Fitting a minibinder to FtsE

How does a small protein settle against a greasy patch surrounded by charge? Nonpolar side chains gain from being buried, but charged ones give up their water reluctantly and need polar partners in return. That is the problem at this site on Thermus FtsE, an ATP-binding protein involved in cell division.

The target sequence: MIAFHRVSLEYPRTGTKALYGVSLEVKKGEFVYVVGHSGAGKSTLLSLILRRLVPTQGAVYFAGQNLKALKGDGIAFHRRRIGMVFQDHRLLADMTVEENLRFVLQVQGVPPREWAERIAMALRRVGLFHKKRAFPEELSVGEAQRVALARALLLDPPVILADEPTGNLDPENALQVLDILKAAHQRGATVLVATHSRELLEAYPARVIALKAGQVVRDERPGEGGSIRVREGPDRGGKEEA

The starting minibinder, 69 residues long: MMKFKDILYKAIGYFFRVYLKTKDKKKREELLREYIRTEGGYDDEEEINKLVREVYRYFEDNGYDPVLR

The predicted pose of the binder on its target:
Amino acid sequence: MIAFHRVSLEYPRTGTKALYGVSLEVKKGEFVYVVGHSGAGKSTLLSLILRRLVPTQGAVYFAGQNLKALKGDGIAFHRRRIGMVFQDHRLLADMTVEENLRFVLQVQGVPPREWAERIAMALRRVGLFHKKRAFPEELSVGEAQRVALARALLLDPPVILADEPTGNLDPENALQVLDILKAAHQRGATVLVATHSRELLEAYPARVIALKAGQVVRDERPGEGGSIRVREGPDRGGKEEA
Amino acid sequence: MMKFKDILYKAIGYFFRVYLKTKDKKKREELLREYIRTEGGYDDEEEINKLVREVYRYFEDNGYDPVLR
């Protein structure tokens, strides 16, 4: 579904390399965590999949297509296949919950006869149908994030990208967001979650791709070796070859 | 002058309403720029250009490119 072939990216203004020869593949229907420190390259990796960025070296493929070859309306069509979720909810403050979801339907040209049912289903999936007439300022942070998820999932996109989707949330609300992403994955979506939260990985074990300084340093499936190097110092050296 | 993020999300909402009413791409951008100047209190063209690009990016992230349509 998604493939990186020796991808490097350098930001022209700063000269900063965000990725250094990254190769990875995400198959259709996978749930994948992308982990690492702030600045490790997680958001850059997601931006390359969105075709918001073009790699300096290498190639990014989506469903077998090199994203560099996309032009014009092809880029918009590509992005319609992706539900994107950000750490901040990015809801339009002057619009109700219902209107925020309708925005997506209108800009993507969905026939008006389908709007009410699609909005109702999306809001029921996140447990917020009763809030459809509320404005974002009337929502808790957790509720606003779940509305943003409903908006991103509204057209059942085959790929979901989430950039720190629980970074502003307490643990209970974070798990509610994770459950929504898990449910979308169970319906067949390919899901990538960029996070530095260990609580998510513990609550829903899945494949982990670890980034450090713009490089893939680990790519592991659950149960195969989820050792994170969290200990430093002498007691770690108490093991023979360690 | 409104803070960048505050004017950005207001400008996105305004631009969406303009998009629904006006098909002329040049006119839509003119209305957006005037909104940023008057409601946001911006007069620096570099900052206005940055805001316009961020408004377009919001639409792009939702599967629509207002520059190409």
């Amino acid at each position: 579904m998604i493939a990186f072939h020796r991808v490097s990216l350098e930001y022209p203004r700063t000269g900063t390399k965000a990725l250094y020869g990254v190769s990875l593949e995400v198959k259709k229907g996978e749930f994948v965590y992308v982990v690492g420190h702030s600045g490790a390259g997680k958001s850059t990796l997601l931006s390359l999949i969105l075709r918001r960025l073009v790699p300096t070296q290498g190639a990014v493929y989506f469903a077998g297509q090199n994203l560099k070859a996309l032009k014009g309306d092809g880029i918009a069509f590509h992005r319609r296949r992706i539900g994107m979720v950000f750490q901040d909810h990015r809801l339009l403050a002057d619009m109700t919950v219902e209107e925020n979801l309708r925005f997506v339907l209108q800009v993507q040209g969905v026939p008006p006869r389908e709007w009410a049912e699609r909005i109702a289903m999306a809001l029921r999936r996140v447990g917020l149908f009763h809030k459809k007439r509320a404005f974002p300022e009337e929502l808790s942070v957790g509720e606003a994030q779940r509305v943003a998820l409903a908006r991103a999932l509204l057209l059942d996109p085959p790929v979901i990208l989430a950039d720190e989707p629980t970074g502003n949330l307490d643990p209970e609300n974070a798990l509610q967001v994770l459950d929504i992403l898990k449910a979308a994955h169970q319906r067949g979506a390919t899901v990538l979650v960029a996070t530095h939260s260990r609580e998510l990985l513990e609550a829903y074990p899945a494949r982990v791709i670890a980034l450090k300084a713009g490089q893939v340093v680990r790519d592991e499936r659950p149960g195969e070796g989820g050792s994170i190097r969290v200990r430093e110092g002498p007691d770690r050296g108490g093991k023979e070859e360690a | 002058m409104m803070k960048f993020k505050d004017i950005l999300y207001k400008a996105i909402g305004y631009f969406f309403r303009v998009y629904l009413k006006t098909k002329d791409k040049k006119k839509r951008e003119e209305l957006l720029r005037e909104y940023i100047r008057t409601e946001g209190g911006y007069d620096d063209e570099e900052e206005i250009n940055k805001l316009v690009r961020e408004v377009y990016r919001y639409f792009e992230d939702n599967g629509y490119d207002p520059v190409l349509r």

The target offers nonpolar surface at L92, M95, F103, V104 and V107, along with the positive side chains of R52, R79, R80, R90 and R151. The binder meets it with helix 1, helix 3 and the loop that follows. All structures and binding effects here are computed estimates, and none has been tested by experiment. Each mutant is built on the best design so far, the baseline, and compared with it.

1. Compared with the baseline, does G63→E improve predicted binding? No, binding declines. The binder's G63 sits in the loop just after helix 3, where its backbone hydrogen-bonds to the target's R80. A glutamate might seem a natural partner for that arginine, but the mutant cannot be placed on the target with confidence. Glycine takes little room and allows backbone angles that other residues resist, and this turn may need one or both of those properties. G63 stays.

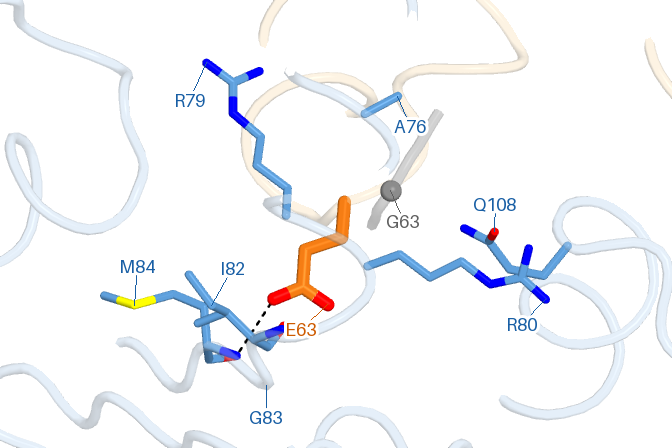
G63→E near the target's R79, R80 and Q108, with the old side chain in gray, the new one in orange and target residues in blue. Only one of the repeated predictions is pictured each time, with dashes for its possible hydrogen bonds; the discussion ignores those that don't recur across predictions.

2. With Y58→L and E60→D, would the binder hold the target more firmly? No, less firmly, according to the prediction. In helix 3, the binder's Y58 lies against the target's L92 and F103 and hydrogen-bonds to R151 and the backbone of R90. The binder's E60 forms a salt bridge with the target's R79. Leucine has neither a ring nor a polar group, and aspartate has a shorter reach than glutamate. Either could matter, and with no reliable pose to inspect, both swaps are dropped.

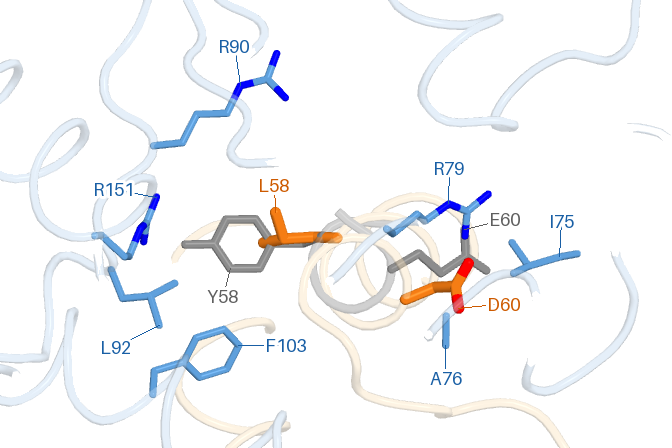
Y58→L and E60→D, laid onto the earlier design's pose, with the target's R79, R90, L92, F103 and R151.

3. What is the predicted effect of R57→W? Neutral. The binder's R57, in helix 3, rests against the target's R52, putting like charges close together. Tryptophan keeps the contact and removes the charge, which sounds helpful, yet the contacts do not reveal why no gain follows. The baseline is unchanged.

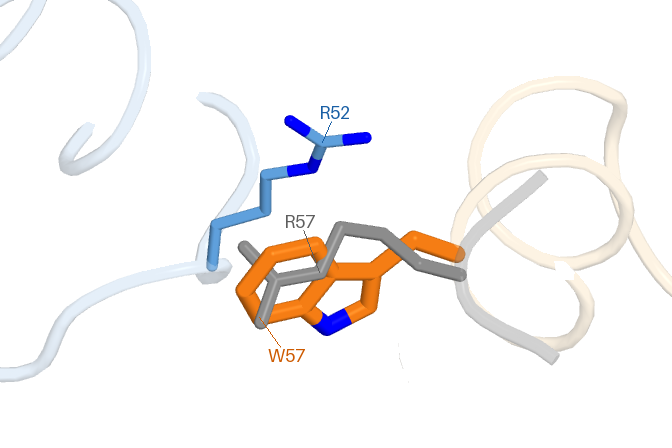
R57→W beside the target's R52.

4. Do R17→I and L68→H give the target a stronger partner? No, a weaker one is predicted. The binder's R17, in helix 1, only grazes the target's D94 and M95, while its L68, in the terminal loop, lies against the target's G72. The swaps remove a positive charge near an aspartate and make a nonpolar contact more polar. The mutant's placement is uncertain, and we cannot tell which change is responsible. Neither is kept.

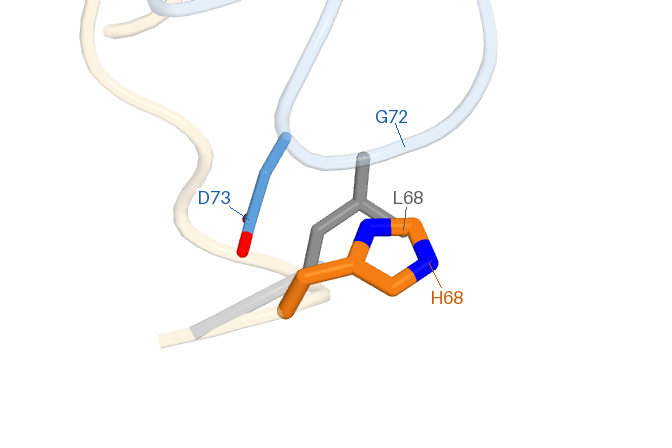
L68→H near the target's G72 and D73.

5. Does the mutant with Y9→Q and Y58→W bind better in the model? No, it is on a par with the baseline. In helix 1, the binder's Y9 leans on the target's R90, whereas Q9 merely brushes L91, L92 and A93. The binder's W58 keeps the hydrogen bond to the target's R90 backbone and loses the one to R151, but packs against both arginines as well as L92 and F103. Nearby contacts shuffle too, with the binder's F59 and N62 leaving the target's F103 and its Y64 arriving there. A large ring with a hydrogen-bond donor seems able to stand in at 58, though the two swaps could be offsetting each other. The baseline stands.

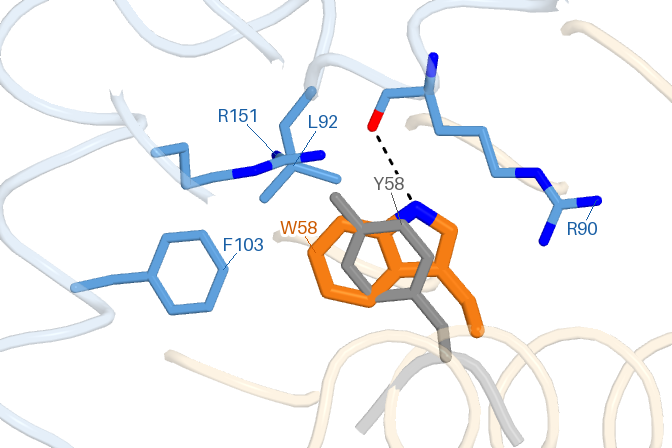
Y58→W among the target's R90, L92, F103 and R151.

6. Would Y58→R make the binder hold on more firmly? No, the predicted hold is less firm. Arginine can donate hydrogen bonds, as tyrosine does, but here it would bring a positive charge up to the target's R90 and R151 and take away the ring that covers L92 and F103. No dependable pose emerges, so that explanation is an inference. Because this swap comes alone, it does show that the modeled interface is sensitive to position 58. The tyrosine stays.

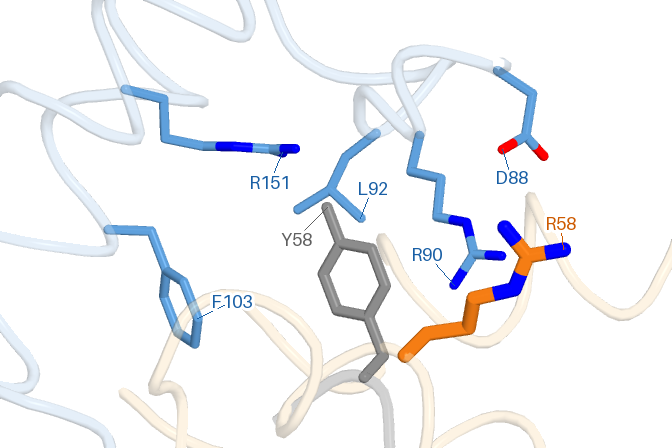
Y58→R with the target's D88, R90, L92, F103 and R151.

7. What effect is N62→Y expected to have on binding? A positive one. At the end of helix 3, the binder's N62 touches the target's F103 and hydrogen-bonds through its backbone to Q108. Tyrosine keeps both interactions, extends the packing to V104 and R151, and adds a hydrogen bond to R151. The binder's Y58 also settles against the target's R90, and its D61 gains a salt bridge to that arginine. Tyrosine probably suits this border because its ring covers nonpolar surface while its hydroxyl offers a polar partner to the charge alongside. This mutant becomes the baseline.

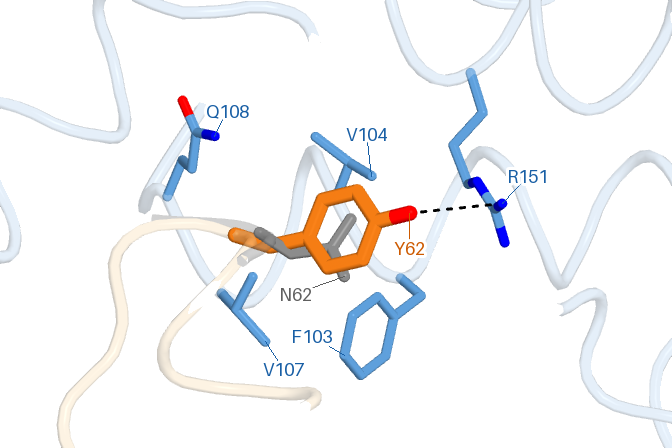
N62→Y with the target's F103, V104, V107, Q108 and R151.

8. Does F59→V make a stronger partner for the target? No, the prediction is a far weaker one. The binder's F59 projects from helix 3 onto the target's F103 and V107. Valine is also nonpolar, but it is much shorter, and its branching next to the backbone makes it less comfortable in a helix. The model finds no convincing way to seat this mutant, which suggests that greasiness without reach is not enough. F59 is retained.

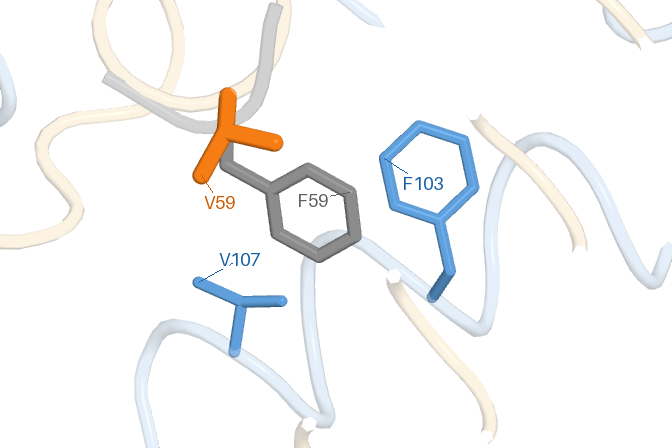
F59→V facing the target's F103 and V107.

9. Against the baseline, do Y58→M and L68→K improve computed binding? No, it declines sharply. Methionine is flexible and nonpolar, and cannot reproduce the hydrogen bonds from the binder's Y58 to the target's R151 and R90 backbone. Lysine puts a charge where the binder's L68 rests on the target's G72. The pose is unreliable and the swaps cannot be separated, although the result fits the earlier mutants that lack a ring at 58. Both are discarded.

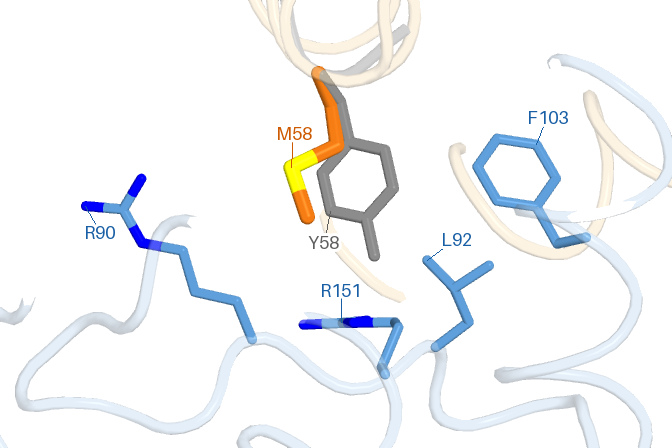
Y58→M with the target's R90, L92, F103 and R151.

10. With L20→S and E60→D, would the hold be firmer? No, it is predicted to be about as firm as before. Position 20, in the binder's helix 1, hardly reaches the target's Q106 as either leucine or serine. In this baseline the binder's E60 only skims the target's R79, and D60 forms a salt bridge with it. That brings no net gain, perhaps because a salt bridge at the rim competes with water. Seeing D60 tolerated also makes Y58→L the likelier cause of mutant 2's decline, though the backgrounds differ. Neither swap is carried forward.

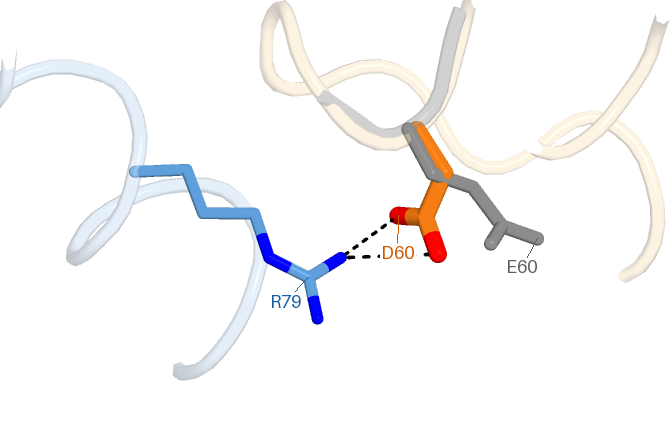
E60→D beside the target's R79.

11. What do Y58→W and Y62→D do to predicted binding? The effect is strongly negative. The binder's Y58 and Y62 both pack against the target's F103 and hydrogen-bond to R151, and with both replaced there is no trustworthy pose. Since W58 is tolerated in mutant 5, suspicion falls on D62, which might pair with the target's R151 but would put a charge against F103 and V104 with no ring to cover them. This pair cannot prove that, and the baseline keeps both tyrosines.

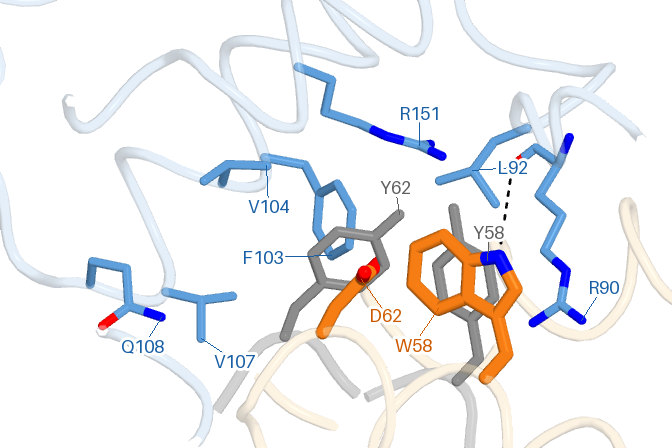
Y58→W and Y62→D with the target's R90, L92, F103, V104 and R151.

12. Would I12→W and L20→H offer the target a stronger partner? No, a much weaker one in the model. In helix 1, the binder's I12 sits against the target's L92, and W12 reaches R90 as well. The binder's H20 remains at the fringe of the target's Q106. Elsewhere, the binder's F59 loses the target's V107, its D61 loses the salt bridge to R90, and its R17 replaces K10 as the partner of the target's D94. The bulky tryptophan may be nudging the helices out of position, though H20 could contribute. Both swaps are left behind.

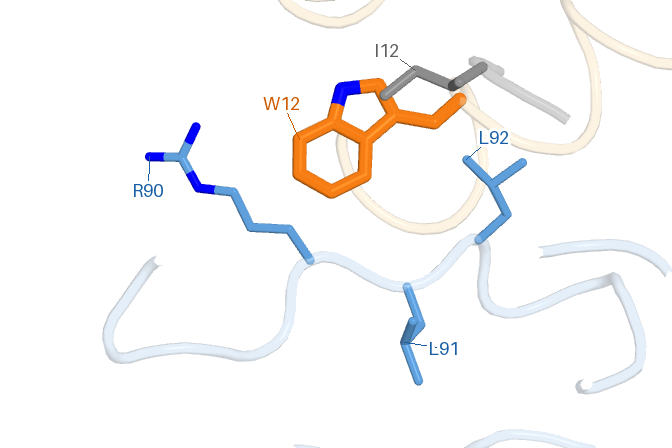
I12→W next to the target's R90, L91 and L92.

13. Is predicted binding improved by F59→I? No, it declines. Unlike the binder's F59, which rests on the target's F103 and V107, I59 makes no lasting contact. The binder's Y58 and Y62 lose the target's F103 too, and the bridge from its D61 to R90 disappears. New contacts, from the binder's R17 to the target's D94 and M95 and from its Y62 to F86, do not make up the difference. Taken with the valine result, this suggests that F59 both reaches the nonpolar patch and helps seat its neighbors. It stays.

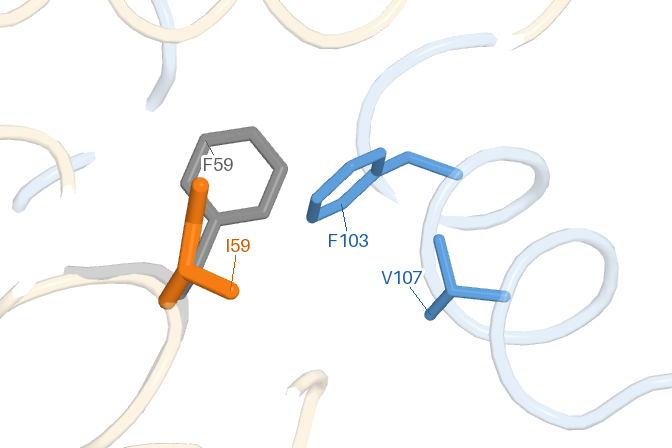
F59→I facing the target's F103 and V107.

14. With F59→I and Y62→F together, would the binder hold more firmly? No, less firmly, by the model's estimate. The binder's I59 makes only glancing contact with the target's F103 and V107. Its F62 keeps the packing on F103, V104 and R151 and the backbone bond to Q108, but has no hydroxyl to bond with R151. The binder's Y58 packing and D61 salt bridge with the target's R90 are also lost. Since F59→I is unfavorable by itself, the value of that hydroxyl remains open. The baseline is unchanged.

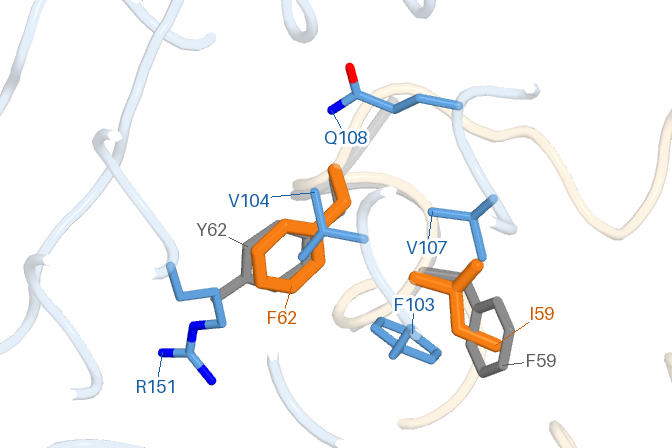
Y62→F and F59→I with the target's F103, V104, V107, Q108 and R151.

15. How do E60→K and V67→T affect predicted binding? Positively. The binder's E60 scarcely meets the target's R79, while K60 makes a backbone hydrogen bond with it. Position 67, in the binder's terminal loop, has no persistent target contact before or after. Charge alone would argue against a lysine near an arginine, so the contacts explain little, and neither swap can claim the credit. Both enter the baseline.

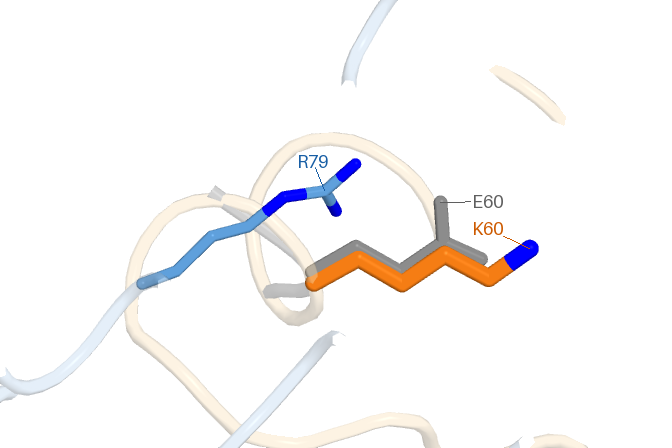
E60→K beside the target's R79.

16. Do Y19→F and R57→Q give the target a stronger partner? Yes, a stronger one is predicted. In helix 1, the binder's F19 lies against the target's V107 just as Y19 does, without a hydroxyl to accommodate. The binder's Q57 keeps the contact with the target's R52 and removes the like charge. Both changes make chemical sense, but W57 also removes that charge without a gain, so relief of repulsion is at most a partial explanation. Both swaps are kept.

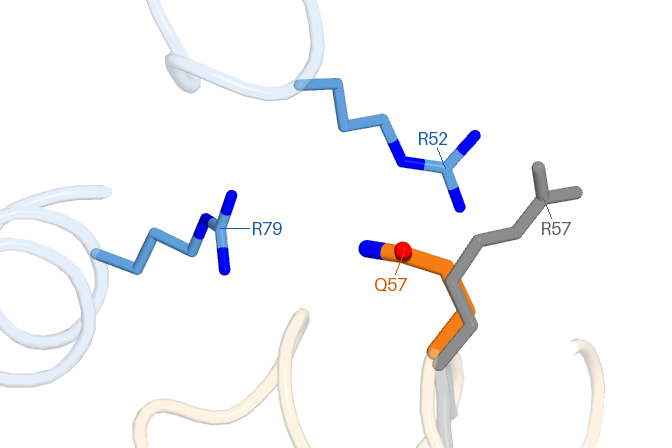
R57→Q near the target's R52 and R79.

The best design overall carries Y19→F, R57→Q, E60→K, N62→Y and V67→T. Its predicted binding is far better than that of the start, and its interface is modeled with confidence.

The final sequence: MMKFKDILYKAIGYFFRVFLKTKDKKKREELLREYIRTEGGYDDEEEINKLVREVYQYFKDYGYDPTLR

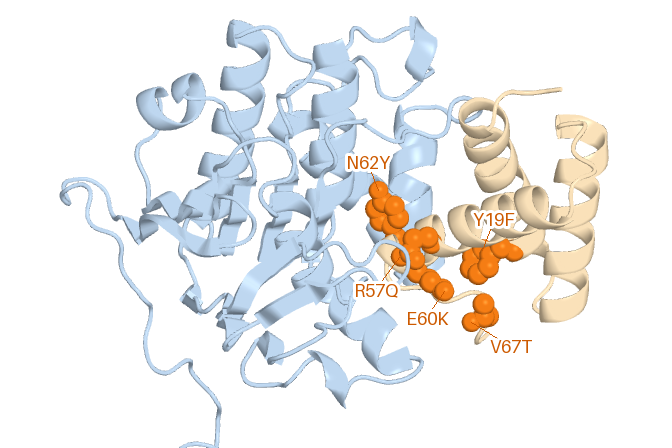
The whole final complex, with the target in pale blue, the binder in pale orange and the side chains that differ from the start as orange spheres.

So what does this target want? The predictions favor a cluster of aromatic rings on the binder's helix 3, centered on the target's F103. Position 58 calls for a ring that can also hydrogen-bond, with tyrosine the best supported and tryptophan a possible substitute. Position 59 calls for phenylalanine, reaching the target's F103 and V107. Tyrosine at 62, spanning the nonpolar patch and the target's R151, is the one gain traceable to a single swap. From helix 1, the binder's I12, F16 and F19 extend the nonpolar cover, though F16 is never varied.

Around that core, the final model pairs the binder's D61 with the target's R52 and R90, its K5 with D88, its K10 with D94 and its R69 with D73. The predictions favor keeping the binder's G63, and they favor Q57 and K60 in combination with their companion swaps. They argue against valine or isoleucine at 59, arginine at 58 and glutamate at 63. More tentatively, since the evidence comes from paired swaps, they argue against leucine or methionine at 58, aspartate at 62, a bulky ring at 12 and polar replacements for L68.